The target is a SufE family protein.

Target sequence: MTVEAPSSTIEEVIADLEEGFSLFDDWEDRYRYLMDMGRELPVLTPEEKVEANLVPGCQSRVWFVPTRDGDRLFFRINSDAAIVQGLMALVLRVFNGRTAEEIREADPNFLQRLGLGEHISLSRRNGVASVLARIQAAARG

Starting nanobody, numbered sequentially along its chain: QLQLVESGGGLVQAGGSMRLSCAASRNVDFKAIGWHRQAPGKQRELVAKIYYGKENYADSVKGRFTISRDNTKNTVYLQMNSLKVEDTAVYYCAAIDSTTYSVYWGQGTQVTVSS

The predicted pose of the binder on its target:
């Protein structure tokens, strides 16, 4: 599905996400908020949820489907783990519909700025890093 | 444009009580709604919130403050009892829209607790 180009910069989106998480002072509610955002992601079709679209090295399954429309890149991502699905929702809010230049210039540590790094397992952080690497690779191609 | 409007602030003596109100300008379903405060020279902090029907409070106000919601009036209240000088701050209502996840803030209401 085609989405419109974002009306906000990457930095503005990250700032808005920081503000949203700041409304919660406990990790149970921050996790719940993260998982809520994940539940709002569009569901990939059975044709998209195939082995060829899996991101290798993730403990949970993460399907990754990049597309390009003109100079902008779009991504469709789902995971079968609720926390990872929430993390993918954050990634998509930041990167979906961006130009290759915008993607290359993005802060690679934005999850740490959201205060999530210390409370997300190493395997989940590595899974997010793998997805981010694929987004960056798509921007170079 | 959704607006959140706080009212009920003012001057109160230590040990006193005060009730703040936060009215939404239209009937909107909120994922979370609550109260934050900012004292001079300090960062804004959560005071109390309602999220998934559960009330949560900052440790500094537990047992003294009570958050409640009147869905028929689209209004959230903060009952503040046994007030301390340390509770002096600008109090802000904040909410997250259930659909867009947009964050809305009120303009704030001053609460001043005198000794």
């Amino acid at each position: 599905m085609t989405v419109e180009a974002p009306s906000s910069t990457i930095e503005e989106v990250i700032a808005d996400l920081e503000e949203g998480f700041s409304l919660f002072d406990d990790w149970e509610d921050r996790y719940r908020y993260l998982m809520d955002m994940g539940r709002e992601l569009p569901v990939l079709t059975p044709e998209e949820k195939v082995e060829a679209n899996l991101v290798p090295g993730c403990q949970s399954r993460v399907w990754f489907v990049p597309t390009r429309d003109g100079d902008r890149l779009f991504f469709r991502i789902n995971s079968d783990a609720a926390i990872v699905q929430g993390l993918m929702a954050l990634v998509l809010r930041v990167f979906n519909g961006r130009t290759a230049e915008e993607i290359r210039e993005a802060d690679p540590n934005f999850l740490q700025r959201l205060g999530l790094g210390e409370h997300i397992s190493l395997s989940r952080r590595n899974g997010v890093a793998s997805v981010l690497a694929r987004i960056q690779a798509a921007a170079r191609g | 444009q959704l607006q959140l409007v706080e009212s009920g602030g003012g001057l109160v003596q230590a040990g006193g009580s005060m009730r703040l109100s936060c009215a939404a300008s239209r009937n909107v379903d909120f994922k979370a709604i609550g109260w934050h405060r900012q004292a001079p020279g300090k960062q804004r902090e959560l005071v109390a919130k309602i999220y998934y029907g559960k009330e949560n409070y900052a440790d500094s106000v537990k047992g003294r403050f009570t958050i409640s919601r009147d869905n028929t009036k689209n209004t959230v209240y903060l009952q503040m009892n046994s007030l301390k000088v340390e509770d002096t701050a600008v109090y802000y209502c904040a909410a997250i829209d259930s659909t867009t996840y947009s964050v809305y803030w009120g303009q704030g209401t001053q609460v001043t607790v005198s000794s």

All structures and binding changes here are computed predictions, and none is confirmed by measurement.

## Variant 1: Y101A and V103T

In the binder's CDR3, Y101 lies against target Y33, D36, M37 and E40, while V103 touches target E19 and L23. How do Y101A and V103T alter the interaction?

Result: The predicted interaction is diminished, so the starting design remains the running best. A101 reaches only target Y33 and M37, while T103 hydrogen-bonds to target D16 and touches E19 and G20. Losing the broad aromatic ring is a plausible cost, though either swap could contribute.

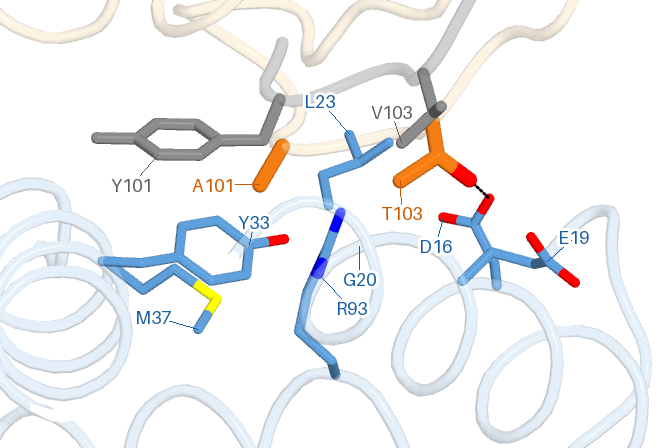
Y101A and V103T near target D16, E19, Y33 and M37, with old side chains gray, new ones orange and target residues blue. Throughout, dashed lines are the polar contacts of just the one model drawn; a bond that most other predictions lack is treated as absent in the text.

## Variant 2: Y52R

Binder Y52, in CDR2, rests on target R32 and D36 and hydrogen-bonds to D36 and R39. Would Y52R be worth keeping?

Result: Yes, predicted binding improves, and the swap joins the running best. R52 still touches target R32 and forms a salt bridge with D36. That pairing probably outweighs repulsion from nearby target R32 and R39.

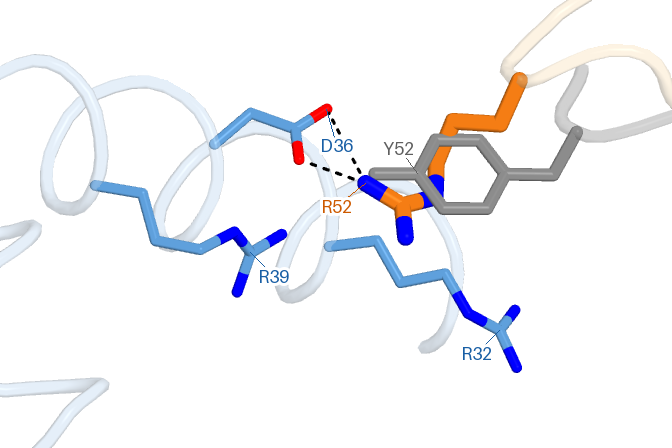
Y52R beside target R32, D36 and R39.

## Variant 3: A32V and S102H

Binder A32, in CDR1, touches target F24, while S102, in CDR3, has no lasting contact. What is the expected outcome of A32V with S102H?

Result: Probably improved binding, and both swaps carry forward. V32 stays on target F24, and H102 grazes target D16. The larger valine may fit more snugly against the phenyl ring, but the two swaps' effects cannot be separated.

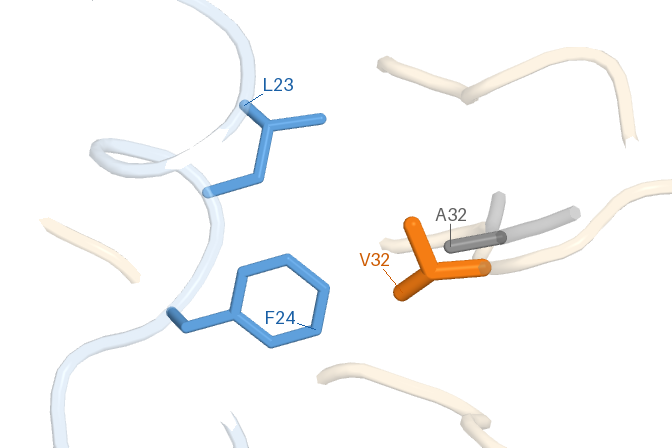
A32V beside target L23 and F24.

## Variant 4: K31Y and S98Y

Binder K31, in CDR1, lies along target Y33 and D36 and forms a salt bridge with D36. Binder S98, in CDR3, just brushes target E40. Do K31Y and S98Y raise, lower or preserve binding?

Result: They lower predicted binding sharply and are dropped. The variant cannot be placed reliably on the target, so its contacts are unknown. Losing a positive charge beside an acidic patch could be responsible, as could crowding by the new rings.

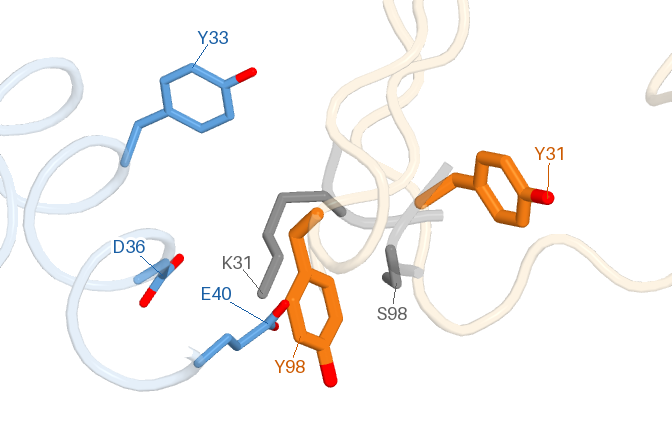
K31Y and S98Y laid onto the earlier design's pose, near target Y33, D36 and E40.

## Variant 5: I33V and I96V

Binder I33, in CDR1, makes no persistent contact, while I96, in CDR3, meets target G20, L23, F24 and Y33. Are I33V and I96V deleterious to binding?

Result: No, they are predicted to be advantageous, and both enter the running best. V33 stays off the target, V96 touches only target Y33, and binder V32 now reaches that ring too. The contacts alone do not explain the gain.

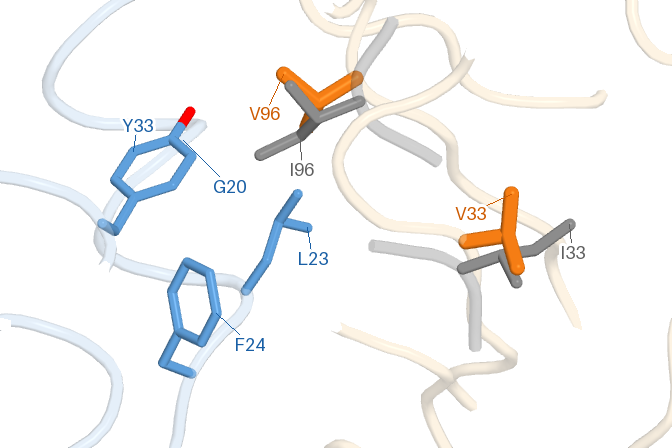
I33V and I96V with target G20, L23, F24 and Y33.

## Variant 6: E55P and V103A

Binder E55, in CDR2, has no regular target partner. Binder V103 now touches target E19 and makes a backbone hydrogen bond to D16. How do E55P and V103A alter the interaction?

Result: The modelled interaction is essentially unaltered, and the running best stands. P55 stays clear of the target, and A103 keeps both contacts, presumably because neither needs valine's extra bulk.

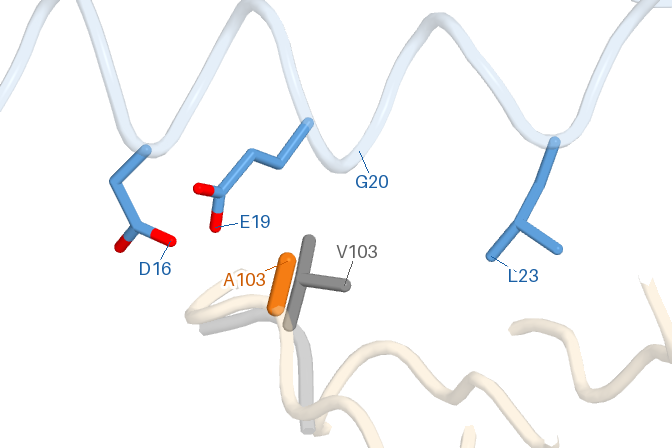
V103A near target D16, E19, G20 and L23.

## Variant 7: K31N and Y101H

Binder K31 touches target Y33 and now forms salt bridges with both D36 and E40. Binder Y101 meets target Y33, M37, E40 and R93, hydrogen-bonding to E40. Would K31N and Y101H be worth keeping?

Result: No, predicted binding declines steeply. N31 loses the salt bridges and only skims target Y33. H101 retains target M37 and E40, including the hydrogen bond, but leaves Y33 and R93. Both the lost charge and the smaller ring may matter.

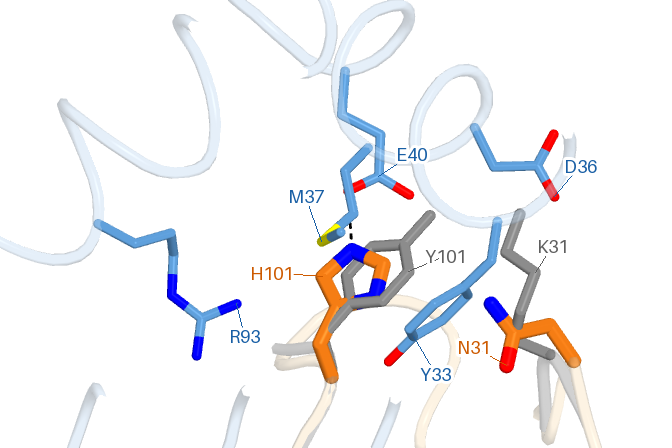
K31N and Y101H among target Y33, D36, M37, E40 and R93.

## Variant 8: V103A

Binder V103 sits against target E19, with its backbone bonded to target D16. What is the expected outcome of V103A alone?

Result: Probably unchanged binding, so valine stays. A103 holds the same contacts, which suggests that valine's additional methyl groups contribute little here.

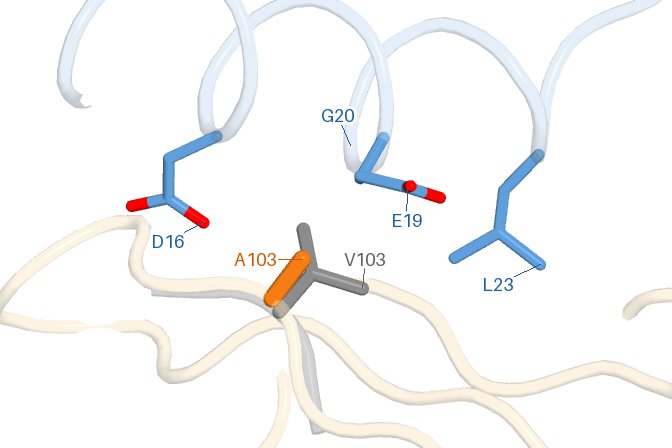
V103A beside target D16, E19, G20 and L23.

## Variant 9: Y51N and Y101F

Binder Y51, in CDR2, nestles among target F24, D29, R32 and Y33, hydrogen-bonding to D36 and the backbone of R32 and Y33. Binder Y101 contacts target Y33, M37 and R93 and hydrogen-bonds to E40. Do Y51N and Y101F raise, lower or preserve binding?

Result: They greatly lower computed binding, and neither is kept. N51 scarcely reaches target F24 and D29. F101 loses target R93 and the bond to E40, yet covers Y33, D36, M37 and E40. Removing the ring at binder position 51 seems the larger disruption, although that swap is not tested alone.

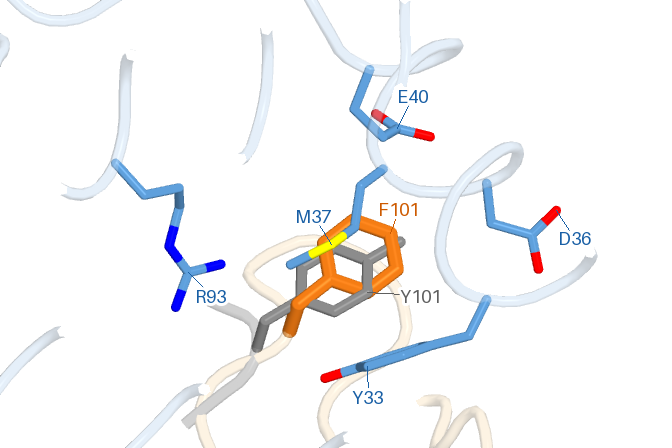
Y101F among target Y33, D36, M37, E40 and R93.

## Variant 10: K54E

Binder K54, in CDR2, has no stable contact with the target. Is the charge reversal K54E deleterious?

Result: No, it is predicted to be neutral, and the running best stands. E54 gains a salt bridge with target R32. At the edge of an interface, such a pair may only repay the cost of displacing water.

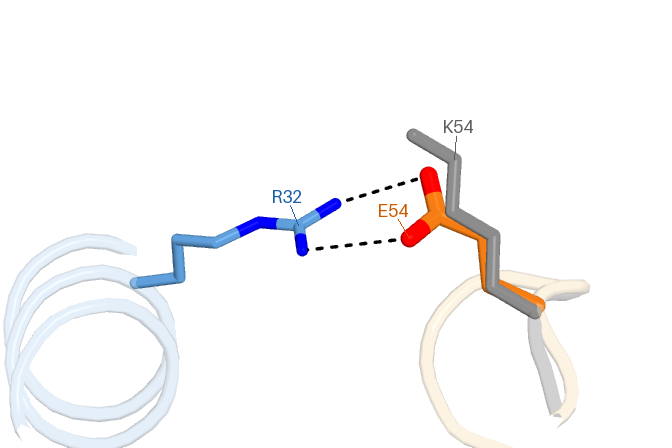
K54E beside target R32.

## Variant 11: K54E and D97L

Neither binder K54 nor D97, in CDR3, engages the target steadily. How do K54E and D97L together alter the interaction?

Result: They leave the predicted interaction about the same and are set aside. E54 again pairs with target R32, while L97 finds no partner, so its hydrophobic side chain probably buries no target surface.

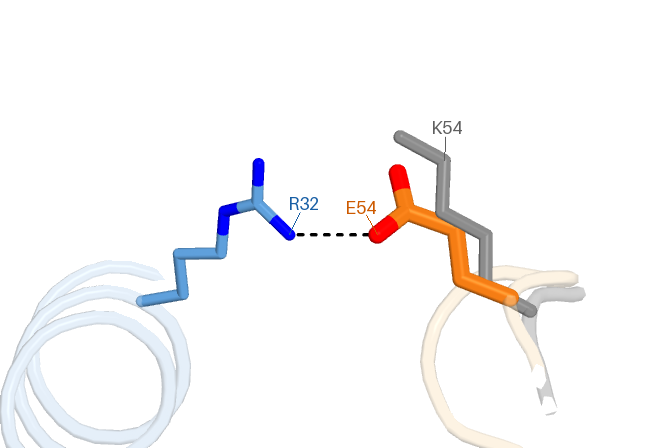
K54E with target R32.

## Variant 12: Y51L and T99Q

Binder Y51 fits against target F24, D29, R32 and Y33 and hydrogen-bonds to D36. Binder T99, in CDR3, lightly touches target R93. Would Y51L and T99Q be worth keeping?

Result: No, modelled binding falls a long way. L51 makes only glancing contact with target F24, R32 and Y33, while Q99 gains a backbone hydrogen bond to target R93. Leucine probably cannot fill the space of a flat ring, though T99Q may share in the loss.

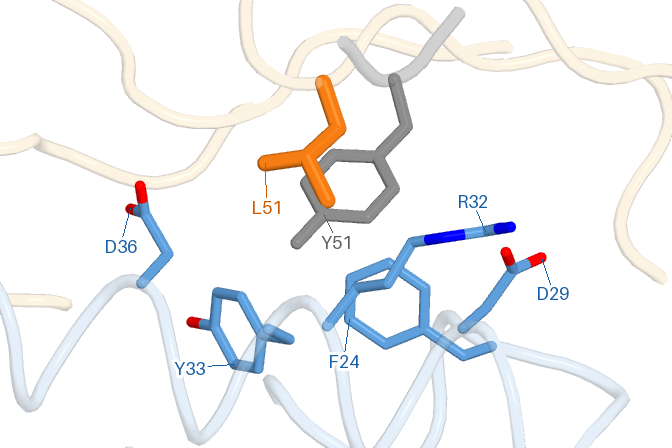
Y51L among target F24, D29, R32, Y33 and D36.

## Variant 13: K31P and V103A

Binder K31 lies on target Y33 and pairs with D36 and E40, while binder V103 contacts target D16 and E19. What is the expected outcome of K31P with V103A?

Result: Probably much diminished binding, so the running best stays. P31 loses hold of the target, while A103 keeps its contacts. Since V103A alone is neutral, K31P is the likely cause: proline removes the charge and may also distort CDR1.

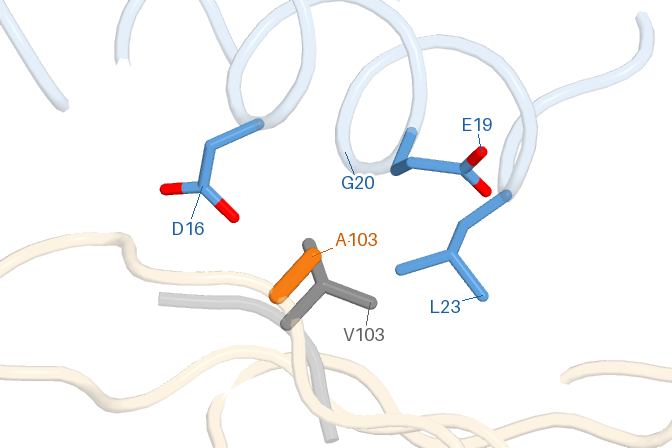
V103A with target D16, E19, G20 and L23.

## Variant 14: T99S

Binder T99 only grazes target R93. Does T99S raise, lower or preserve binding?

Result: It preserves predicted binding and is not carried forward. S99 touches target R93 just as faintly, so threonine's methyl group appears dispensable.

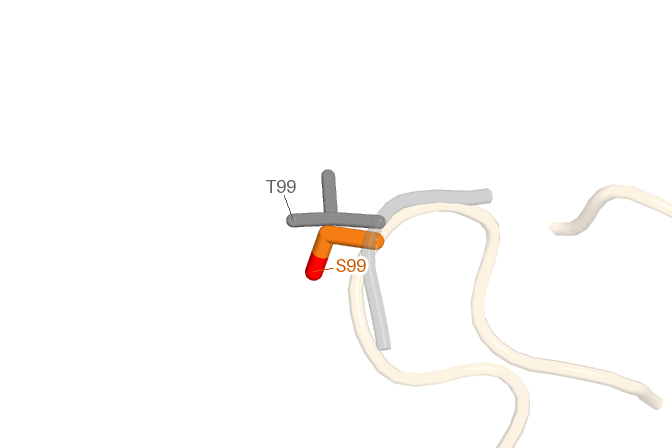
T99S, with no target residue close enough to be drawn.

## Variant 15: Y51F and H102N

Binder Y51 sits among target F24, D29, R32 and Y33, with hydrogen bonds to D36 and the target backbone. Binder H102 now hydrogen-bonds to target D16. Are Y51F and H102N deleterious?

Result: No, the pair is computed to be neutral, and the running best stands. F51 loses the hydrogen bonds but still rests on target F24, D29, R32 and Y33, while N102 has no lasting contact. Set beside the asparagine and leucine variants, this suggests that the ring at position 51 matters more than its hydroxyl.

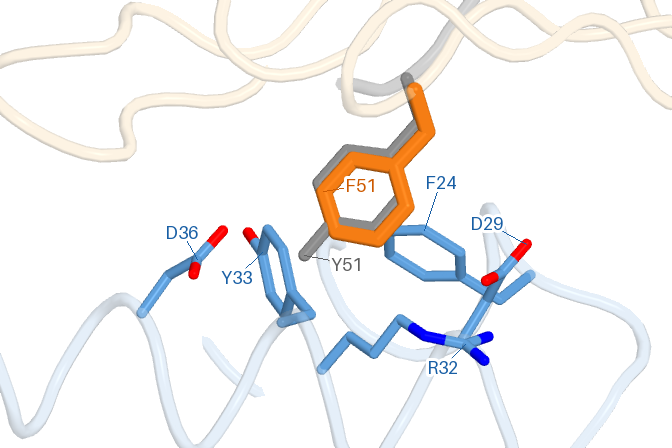
Y51F among target F24, D29, R32, Y33 and D36.

## What this target wants

The best design overall carries A32V, I33V, Y52R, I96V and S102H. It is predicted to bind far better than the start, with a confidently modelled interface.

Final sequence: QLQLVESGGGLVQAGGSMRLSCAASRNVDFKVVGWHRQAPGKQRELVAKIYRGKENYADSVKGRFTISRDNTKNTVYLQMNSLKVEDTAVYYCAAVDSTTYHVYWGQGTQVTVSS

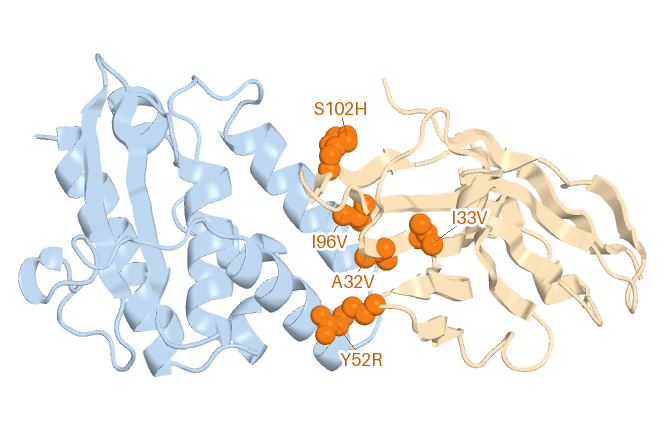
The final complex, with the target pale blue, the binder pale orange and side chains that differ from the start as orange spheres.

The predictions favor positive charge facing the target's acidic helix surface: lysine at binder position 31 for target D36 and E40, and arginine at 52 for target D36. They favor an aromatic ring at binder position 51, against target F24 and Y33. Tyrosine is the safest choice at binder position 101, over target M37 and E40, although it is only ever replaced alongside another swap. Valines at binder positions 32, 33 and 96 and histidine at 102 are favored in their tested pairs. Binder K49, paired with target D26 and D29, and framework H36, L46 and W105 also line the interface but are untested.

Binder positions 54, 55, 97 and 99 tolerate the swaps tried without predicted gain, as does 103 with alanine. The changes to avoid, by these predictions, are removing the charge at 31, replacing the ring at 51 with a nonaromatic side chain and, less certainly, shrinking Y101.